Interviewer: The target is a carboxymuconolactone decarboxylase family protein, with this sequence: MARIEGVPQSQASPMVKLVYRFMRRGMKKMTGRAPAHGSGIEPVEIWAYQPKMMSGMGRFQQAVRKGRSVDERLKFLVELKGAQMIGCEFCVDLGSQICRNSGFSDDELLALPRYRQSDLFTEREKTALDYTVGVMRTPVEVSEELFARMQEHFTNEQLVELTALLTMVNLDRLNAAFGIGSAGFSEGLVCVVPDRPNAQGACREASEPLWVQRHEEHEVA

The starting minibinder is: NKLKLMRLKQQLFYLNMRIFFSVLYFERNGSEGIEDVIAEPEGDIADIEAEIEEEADDFDEDELDELKDFVEDNKAMVKLLKSLR

The predicted pose of the binder on its target:
């Protein structure tokens, strides 16, 4: 449960209730599913406290998503990977279903935490995922060697597009900071956020045992 | 093509969201500064419609109908926004 309640739809004016309904419709059009828990738009309900700020962020998000120099498959992969590293449960659930609806197999989604050990990703994709890990760290960890490897696969236009996308993904830290949980959009297999956020600083793939154990428990069931 | 379909759906979702926050802003604060929140949403819709038309051959009838329904949702929200004026 989130640490604060969003602006609830039931307490909104008739006009605001109608636009909330359109937002829920849009979410269902993207996921093909109703949420299992809550409204399915909890981040929107929380951002409703600061609509001018979110409108400005929305302009940035649209500009980034209009980029066409990087293939969509790669952008979906790095976005989902970034969400996993942030530990945004809402984002991982939603992003997993969006990826599934975009043609990713369950095997690909399950392999993403250990992408280097998988044959399901190209070397170009694995290099971009290495870059994603480096960019998402605090402080940012992009070595001269890693950047040279990125330059072997990507033009400057593509490098900026990918990095801007990852910068945009960092906005999802708000969801994690407020404890916004999964809405249950994914129809099956998801990559689970670790129980312990300190995986947290060490990070990401370093918290792998907890993340893997939780994921395996879901698969056994 | 599933990747192209999802790209267009995401563009429509984020436009829908911008219109949503503009309606919310207007209702709370009136028209002052509304242009900083969203300007010319009809142009944004037209741009997405042009992308759908450009890629139309990549989609079957059901996928095209789904995209057009999502466009109509955005148009309905623009109508709501304009009614506040």
């Amino acid at each position: 449960m989130a640490r604060i309640e969003g602006v609830p739809q039931s307490q909104a004016s008739p006009m605001v209730k109608l636009v909330y309904r359109f937002m829920r419709r849009g979410m269902k059009k993207m996921t093909g599913r109703a949420p299992a828990h809550g409204s399915g738009i909890e981040p929107v309900e929380i951002w409703a406290y600061q609509p001018k700020m979110m409108s400005g962020m929305g302009r940035f998000q649209q500009a980034v998503r209009k980029g066409r120099s990087v293939d969509e498959r790669l952008k979906f992969l790095v976005e989902l990977k970034g969400a996993q590293m942030i530990g945004c449960e809402f984002c991982v659930d939603l992003g997993s279903q969006i990826c599934r609806n975009s043609g990713f197999s369950d095997d690909e989604l399950l392999a993403l935490p250990r992408y280097r050990q998988s044959d399901l990703f190209t070397e170009r994709e694995k290099t971009a995922l290495d870059y994603t890990v480096g960019v998402m760290r605090t402080p940012v960890e992009v070595s001269e060697e890693l950047f040279a490897r990125m330059q072997e696969h990507f033009t400057n236009e593509q490098l900026v597009e990918l990095t801007a996308l990852l910068t945009m993904v960092n906005l999802d830290r708000l969801n994690a900071a407020f404890g916004i949980g999964s809405a249950g959009f994914s129809e099956g297999l998801v990559c689970v956020v670790p129980d312990r956020p300190n995986a947290q600083g060490a990070c990401r793939e370093a918290s792998e045992p907890l993340w893997v154990q939780r994921h395996e428990e879901h698969e056994v069931a | 093509n599933k990747l192209k379909l999802m790209r267009l759906k995401q563009q429509l979702f984020y436009l829908n969201m911008r219109i949503f926050f503009s309606v919310l802003y207007f209702e709370r604060n009136g028209s002052e500064g509304i242009e900083d929140v969203i300007a010319e949403p009809e142009g944004d819709i037209a741009d997405i419609e042009a992308e759908i038309e450009e890629e139309a051959d990549d989609f079957d009838e059901d996928e095209l109908d789904e995209l057009k329904d999502f466009v109509e949702d955005n148009k309905a929200m623009v109508k709501l926004l304009k009614s506040l004026r």

Designer: All the structures and binding outcomes here are computed predictions, and none has been measured.

Interviewer: Is binding impaired by L3→F + E54→A in the binder?

Designer: No, it's predicted to be preserved. In helix 1, the binder's L3 rests against target E72, R73 and F76. The larger phenylalanine keeps those neighbours and also reaches target S102 and F104. In helix 2, E54 only grazes target R68, and alanine makes no lasting contact. Together the changes bring no clear gain, so the starting design remains our baseline.

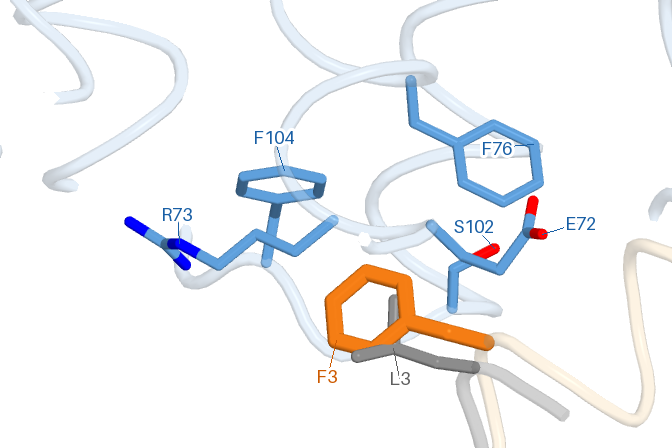
L3→F is shown with target E72, R73, F76, S102 and F104, with the old side chain gray, the new one orange and the target's residues blue. Dashes in these pictures mark polar contacts in a single prediction; the discussion ignores those that don't recur across predictions.

Interviewer: What happens to binding if we go with L24→K?

Designer: It's roughly unchanged in the prediction. L24, in helix 1, lies against the target's nonpolar V16, A48 and P51, and lysine keeps only A48. Nearby, the binder's F20 gains contact with that alanine, while its R28 loses a hydrogen bond to the alanine's backbone. The position seems to tolerate a charge, but we keep leucine.

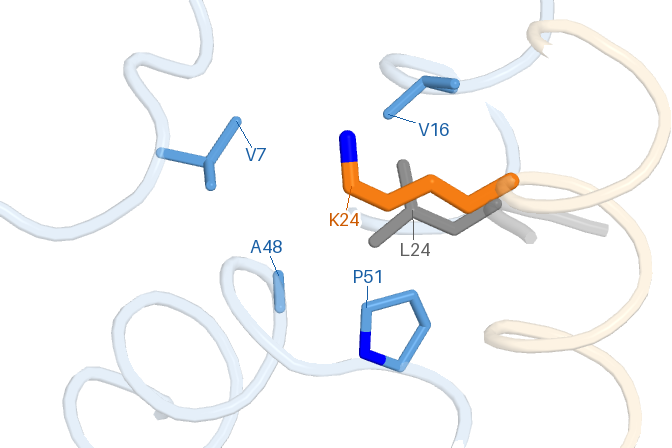
L24→K is shown with target V7, V16, A48 and P51.

Interviewer: What would you expect K9→G + L80→N to do to the strength of binding?

Designer: Probably nothing. In helix 1, K9 touches target K29 and M30 and hydrogen-bonds to the K29 backbone. In helix 3, L80 meets target M15 and L18. Both replacements leave only glancing contacts, while the binder's E66 gains a salt bridge to target K29, which may offset some of the loss. Neither change is carried forward.

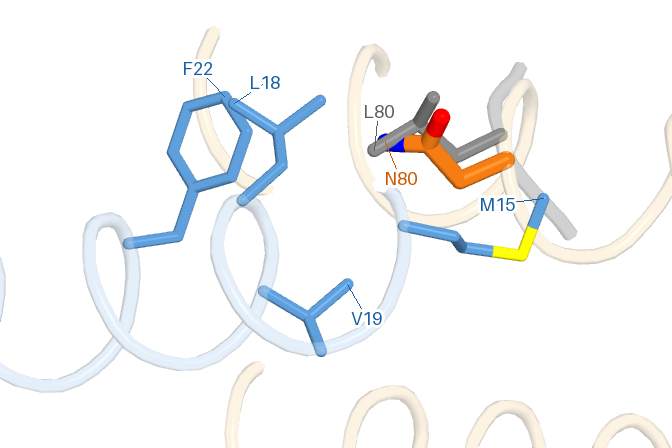
L80→N is shown with target M15, L18, V19 and F22.

Interviewer: Is the L84→W variant a stronger binder than the baseline?

Designer: No, it's predicted to be equivalent. L84 sits at the end of helix 3 against target M15. Tryptophan offers much more surface but finds no new partner, although the binder's R28 picks up a contact with target P51 elsewhere. The baseline stays as it is.

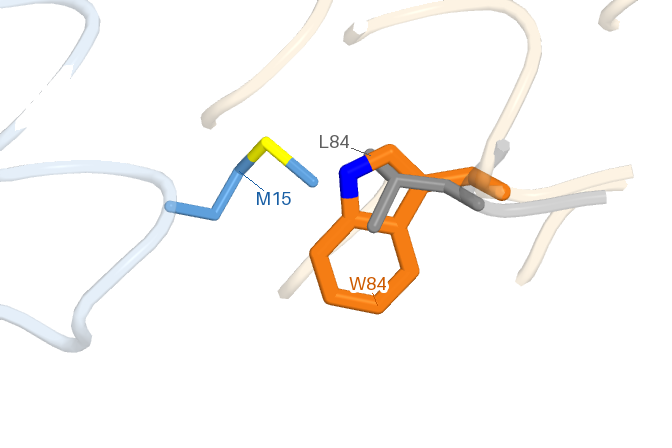
L84→W is shown with target M15.

Interviewer: Would swapping the baseline for the M6→Q variant improve our hit against the target?

Designer: Yes, it's a predicted improvement. M6, in helix 1, nestles among target M30, F76, I98 and N101. Glutamine is similar in length and still touches F76 and I98, but its amide also hydrogen-bonds to N101 and the M30 backbone. The binder's L3 and Q10 gain contact with target S102 and I98 respectively, while its K9 and Q10 lose hydrogen bonds. The likely benefit is that glutamine satisfies polar groups in a partly greasy site. This variant becomes the baseline.

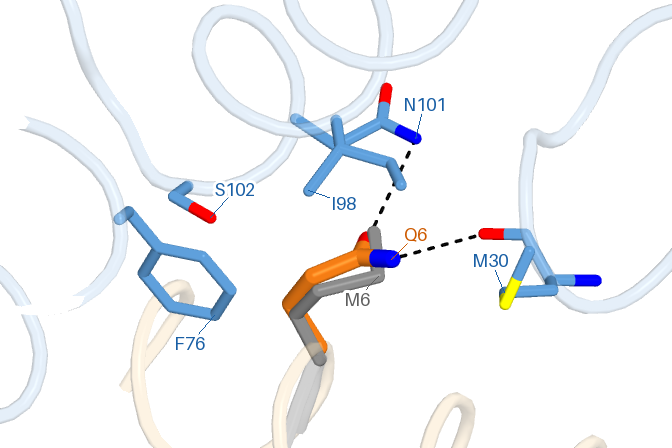
M6→Q is shown with target M30, F76, I98, N101 and S102.

Interviewer: Predict the effect of Y14→F + L24→F on complex formation.

Designer: It's predicted to be unaffected. Both positions are in helix 1. Without its hydroxyl, the ring at 14 still lies against target Q61 and R65 but cannot hydrogen-bond to R65. F24 keeps leucine's partners and adds target V7 and Y20, while the binder's R28 loses its bond to the target's A48 backbone. Gains and losses may cancel, or each may matter little. We keep neither change.

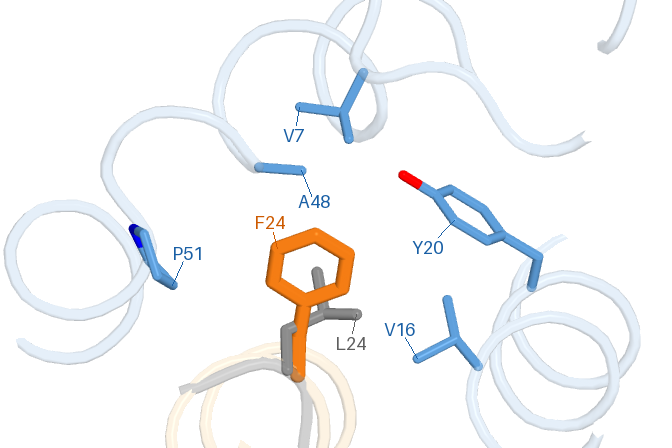
L24→F is shown with target V7, V16, Y20, A48 and P51.

Interviewer: Is binding impaired by D73→Y?

Designer: Yes, it's predicted to be impaired. In the baseline, D73 on helix 3 touches target F22 and forms salt bridges with target R25 and K29. Tyrosine touches the same residues but has no negative charge to pair with them, which plausibly explains the decline. The binder's R7 and N16 also lose hydrogen bonds to the target's backbone. Aspartate stays.

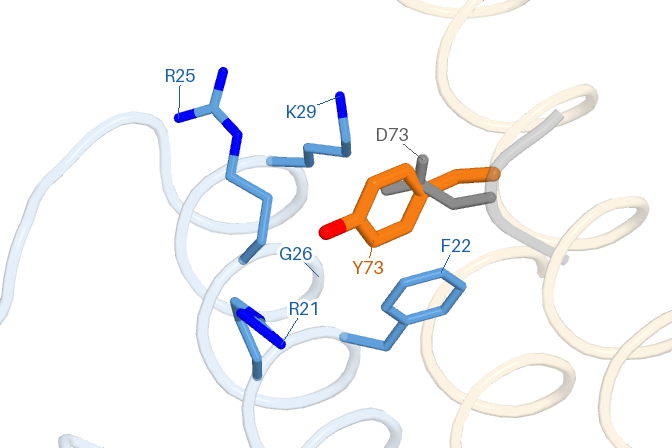
D73→Y is shown with target R21, F22, R25, G26 and K29.

Interviewer: What happens to binding with K9→Y?

Designer: Predicted binding gets weaker. The baseline's K9 touches only target M30, and tyrosine adds target K29. The binder also gains a hydrogen bond from Q10 and a salt bridge from E66. However, its Q6 loses the bond to target N101, and its L3 and Q10 lose contact with target S102 and I98. Since glycine is tolerated here in the earlier paired variant, I suspect the bulky ring disturbs its neighbours, rather than lysine being essential. We keep K9.

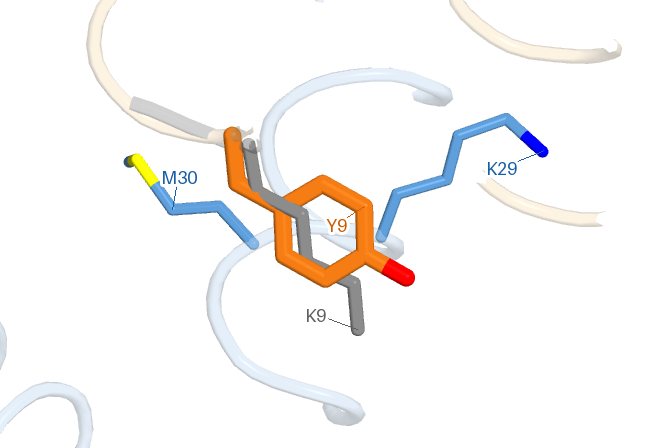
K9→Y is shown with target K29 and M30.

Interviewer: What would you expect E27→G + F70→I to do to binding strength?

Designer: I'd expect them to weaken it. In helix 1, E27 hydrogen-bonds to target S13 and touches V16. Glycine does neither, and it generally destabilizes helices. In helix 3, F70 covers target G26 and K29, whereas isoleucine reaches only K29. The binder's R7 also loses its hold on target K66 and R68. Either change could be responsible, and both are dropped.

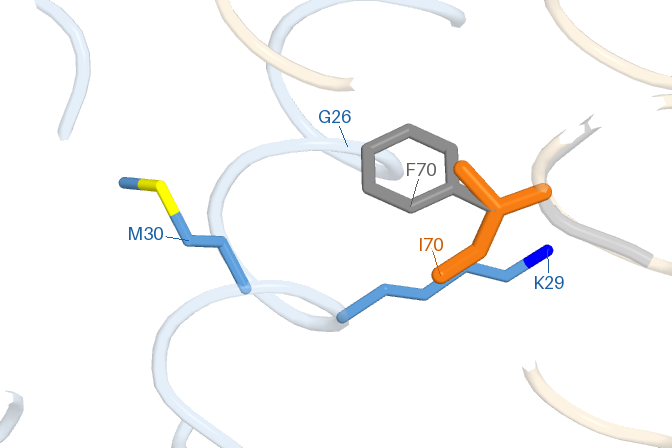
F70→I is shown with target G26, K29 and M30.

Interviewer: Is the variant with L24→F alone a stronger binder than the baseline?

Designer: No, the two are modelled as equivalent. The ring keeps target V16, A48 and P51 and adds V7, while the binder's R28 again loses its bond to the A48 backbone. With leucine, lysine and phenylalanine all faring similarly, position 24 looks permissive. Leucine stays.

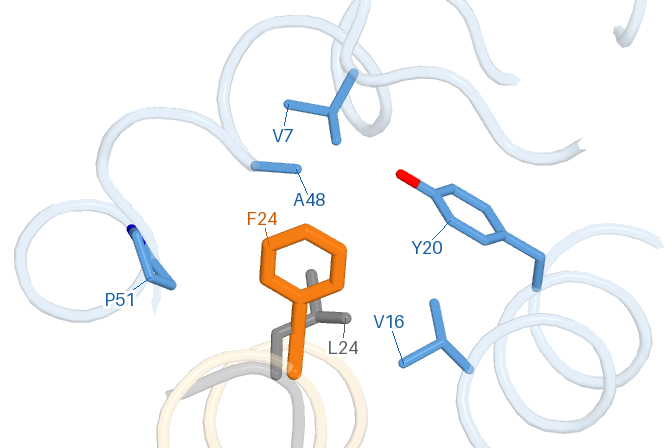
L24→F is shown with target V7, V16, Y20, A48 and P51.

Interviewer: Would swapping the baseline for the E55→I + F70→D variant improve our hit?

Designer: No, it's predicted to be a large setback. In helix 2, E55 forms a salt bridge with target R68, and isoleucine has no stable contact. At 70, aspartate gains a salt bridge with target K29 but leaves G26. Glycine exposes a flat patch of helix that a ring can cover well, and both variants lacking F70 lose that contact. This suggests the ring matters, though neither variant isolates it. The baseline is unchanged.

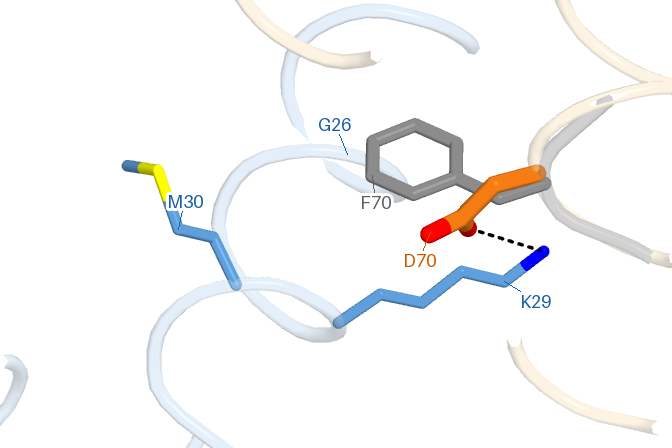
F70→D is shown with target G26, K29 and M30.

Interviewer: Predict the effect of N16→Q + Y25→W on complex formation.

Designer: Complex formation is predicted to be favoured. Both positions are in helix 1. Glutamine keeps asparagine's hydrogen bond to the target's F22 backbone and, being a methylene longer, also leans on target M23. Tryptophan meets target P51 and K52 as tyrosine does, but with a broader ring. A snugger fit at either site could explain the gain, so neither gets sole credit. Both join Q6 in the new baseline.

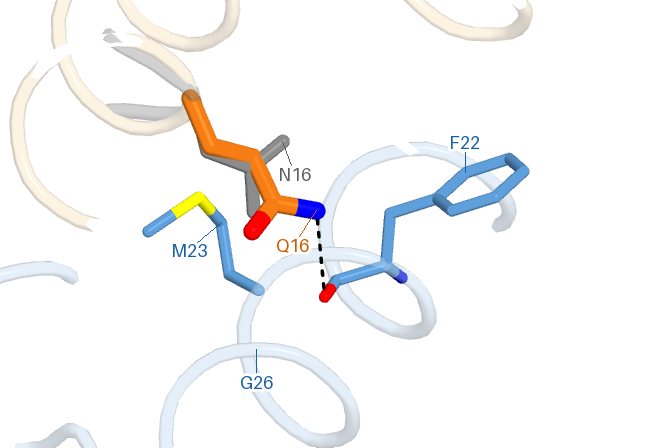
N16→Q is shown with target F22, M23 and G26.

Interviewer: Is binding impaired by R28→F + D69→N?

Designer: No, it's preserved in the prediction. R28, in helix 1, bonds to the target's A48 backbone and touches P51, whereas phenylalanine only skims target V16 and A48. In helix 3, D69's salt bridges with target R25 and K29 give way to a hydrogen bond from the N69 backbone to K29. New contacts from the binder's R7 and L80 may compensate, but it's unclear why the losses cost so little. Neither change is kept.

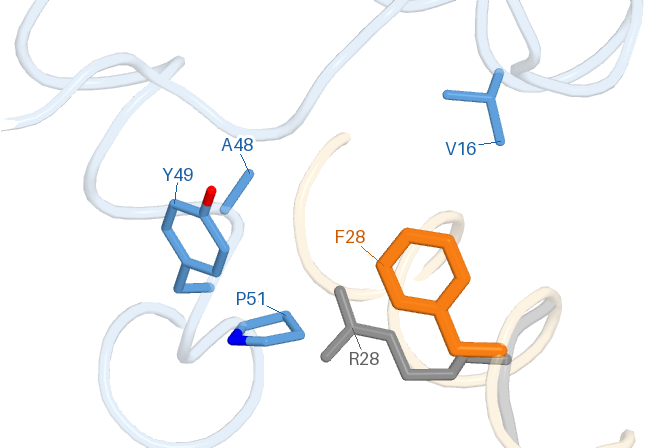
R28→F is shown with target V16, A48, Y49 and P51.

Interviewer: What happens to binding if we go with R18→V?

Designer: Nothing much, according to the prediction. In this baseline, R18 on helix 1 simply rests on target G58, and valine does too, so the long charged side chain seems dispensable. Elsewhere, the binder's F21 gains contact with target S55, and its D73 loses the salt bridge to target K29. We keep arginine.

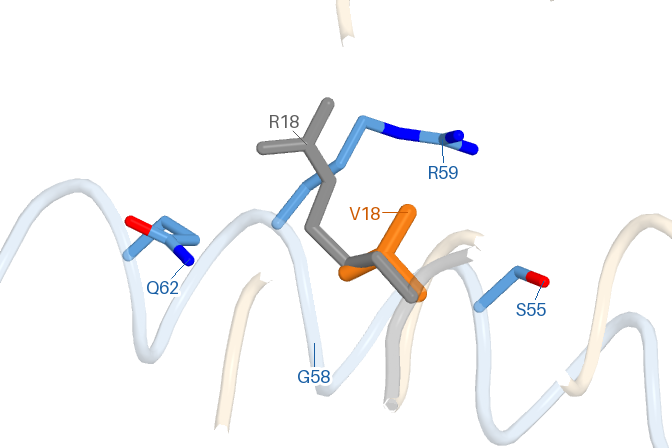
R18→V is shown with target S55, G58, R59 and Q62.

Interviewer: What would you expect Q6→M to do to binding strength?

Designer: I'd expect it to weaken binding. Restored methionine fits among target M30, F76, I98 and N101, but the hydrogen bonds to M30 and N101 disappear. The binder's K9 regains its bond to the target's K29 backbone, while its Q10 lets go of target I98. This reversal supports the idea that the amide matters, even with Q16 and W25 present. Glutamine stays.

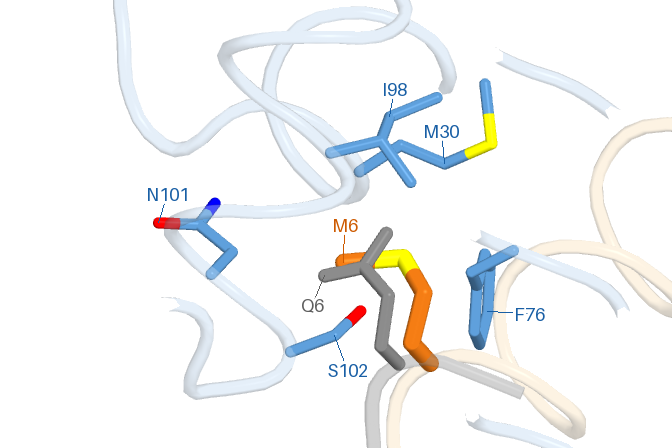
Q6→M is shown with target M30, F76, I98, N101 and S102.

Interviewer: Which design is best overall?

Designer: The one carrying M6→Q + N16→Q + Y25→W. It's predicted to bind far better than the starting design, and its interface is modelled with confidence. Its sequence is: NKLKLQRLKQQLFYLQMRIFFSVLWFERNGSEGIEDVIAEPEGDIADIEAEIEEEADDFDEDELDELKDFVEDNKAMVKLLKSLR

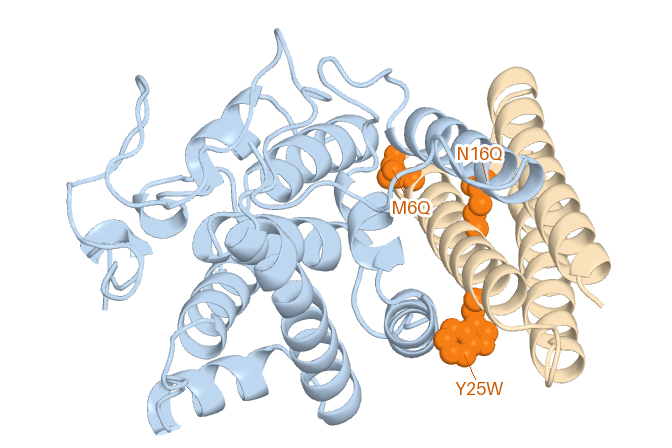
The final complex is shown with the target pale blue, the binder pale orange and the side chains that differ from the start as orange spheres.

Interviewer: What does this target want from a binder?

Designer: The predictions favour a nonpolar face on helix 1, supported by well-placed amides. The binder's F13, M17, F20 and F21 cover a surface that includes target M23, M27, V44, W47 and M54, although no variant tests those binder positions. The clearest preference is glutamine at 6, which adds hydrogen bonds while staying against target F76 and I98. Glutamine at 16 and tryptophan at 25 are favoured as a pair.

On helix 3, they favour an acidic side chain at 73, facing target R25 and K29, and probably an aromatic ring at 70 over target G26. The binder's E27 and E55 are also worth keeping, though their effects can't be separated from those at 70.

They argue against tyrosine at 9 or 73 and against returning to methionine at 6. Binder positions 18, 24 and 84 tolerate the replacements tried, but larger side chains at 3, 24 and 84 bring no clear predicted gain, so simply touching more of this target doesn't appear to be enough.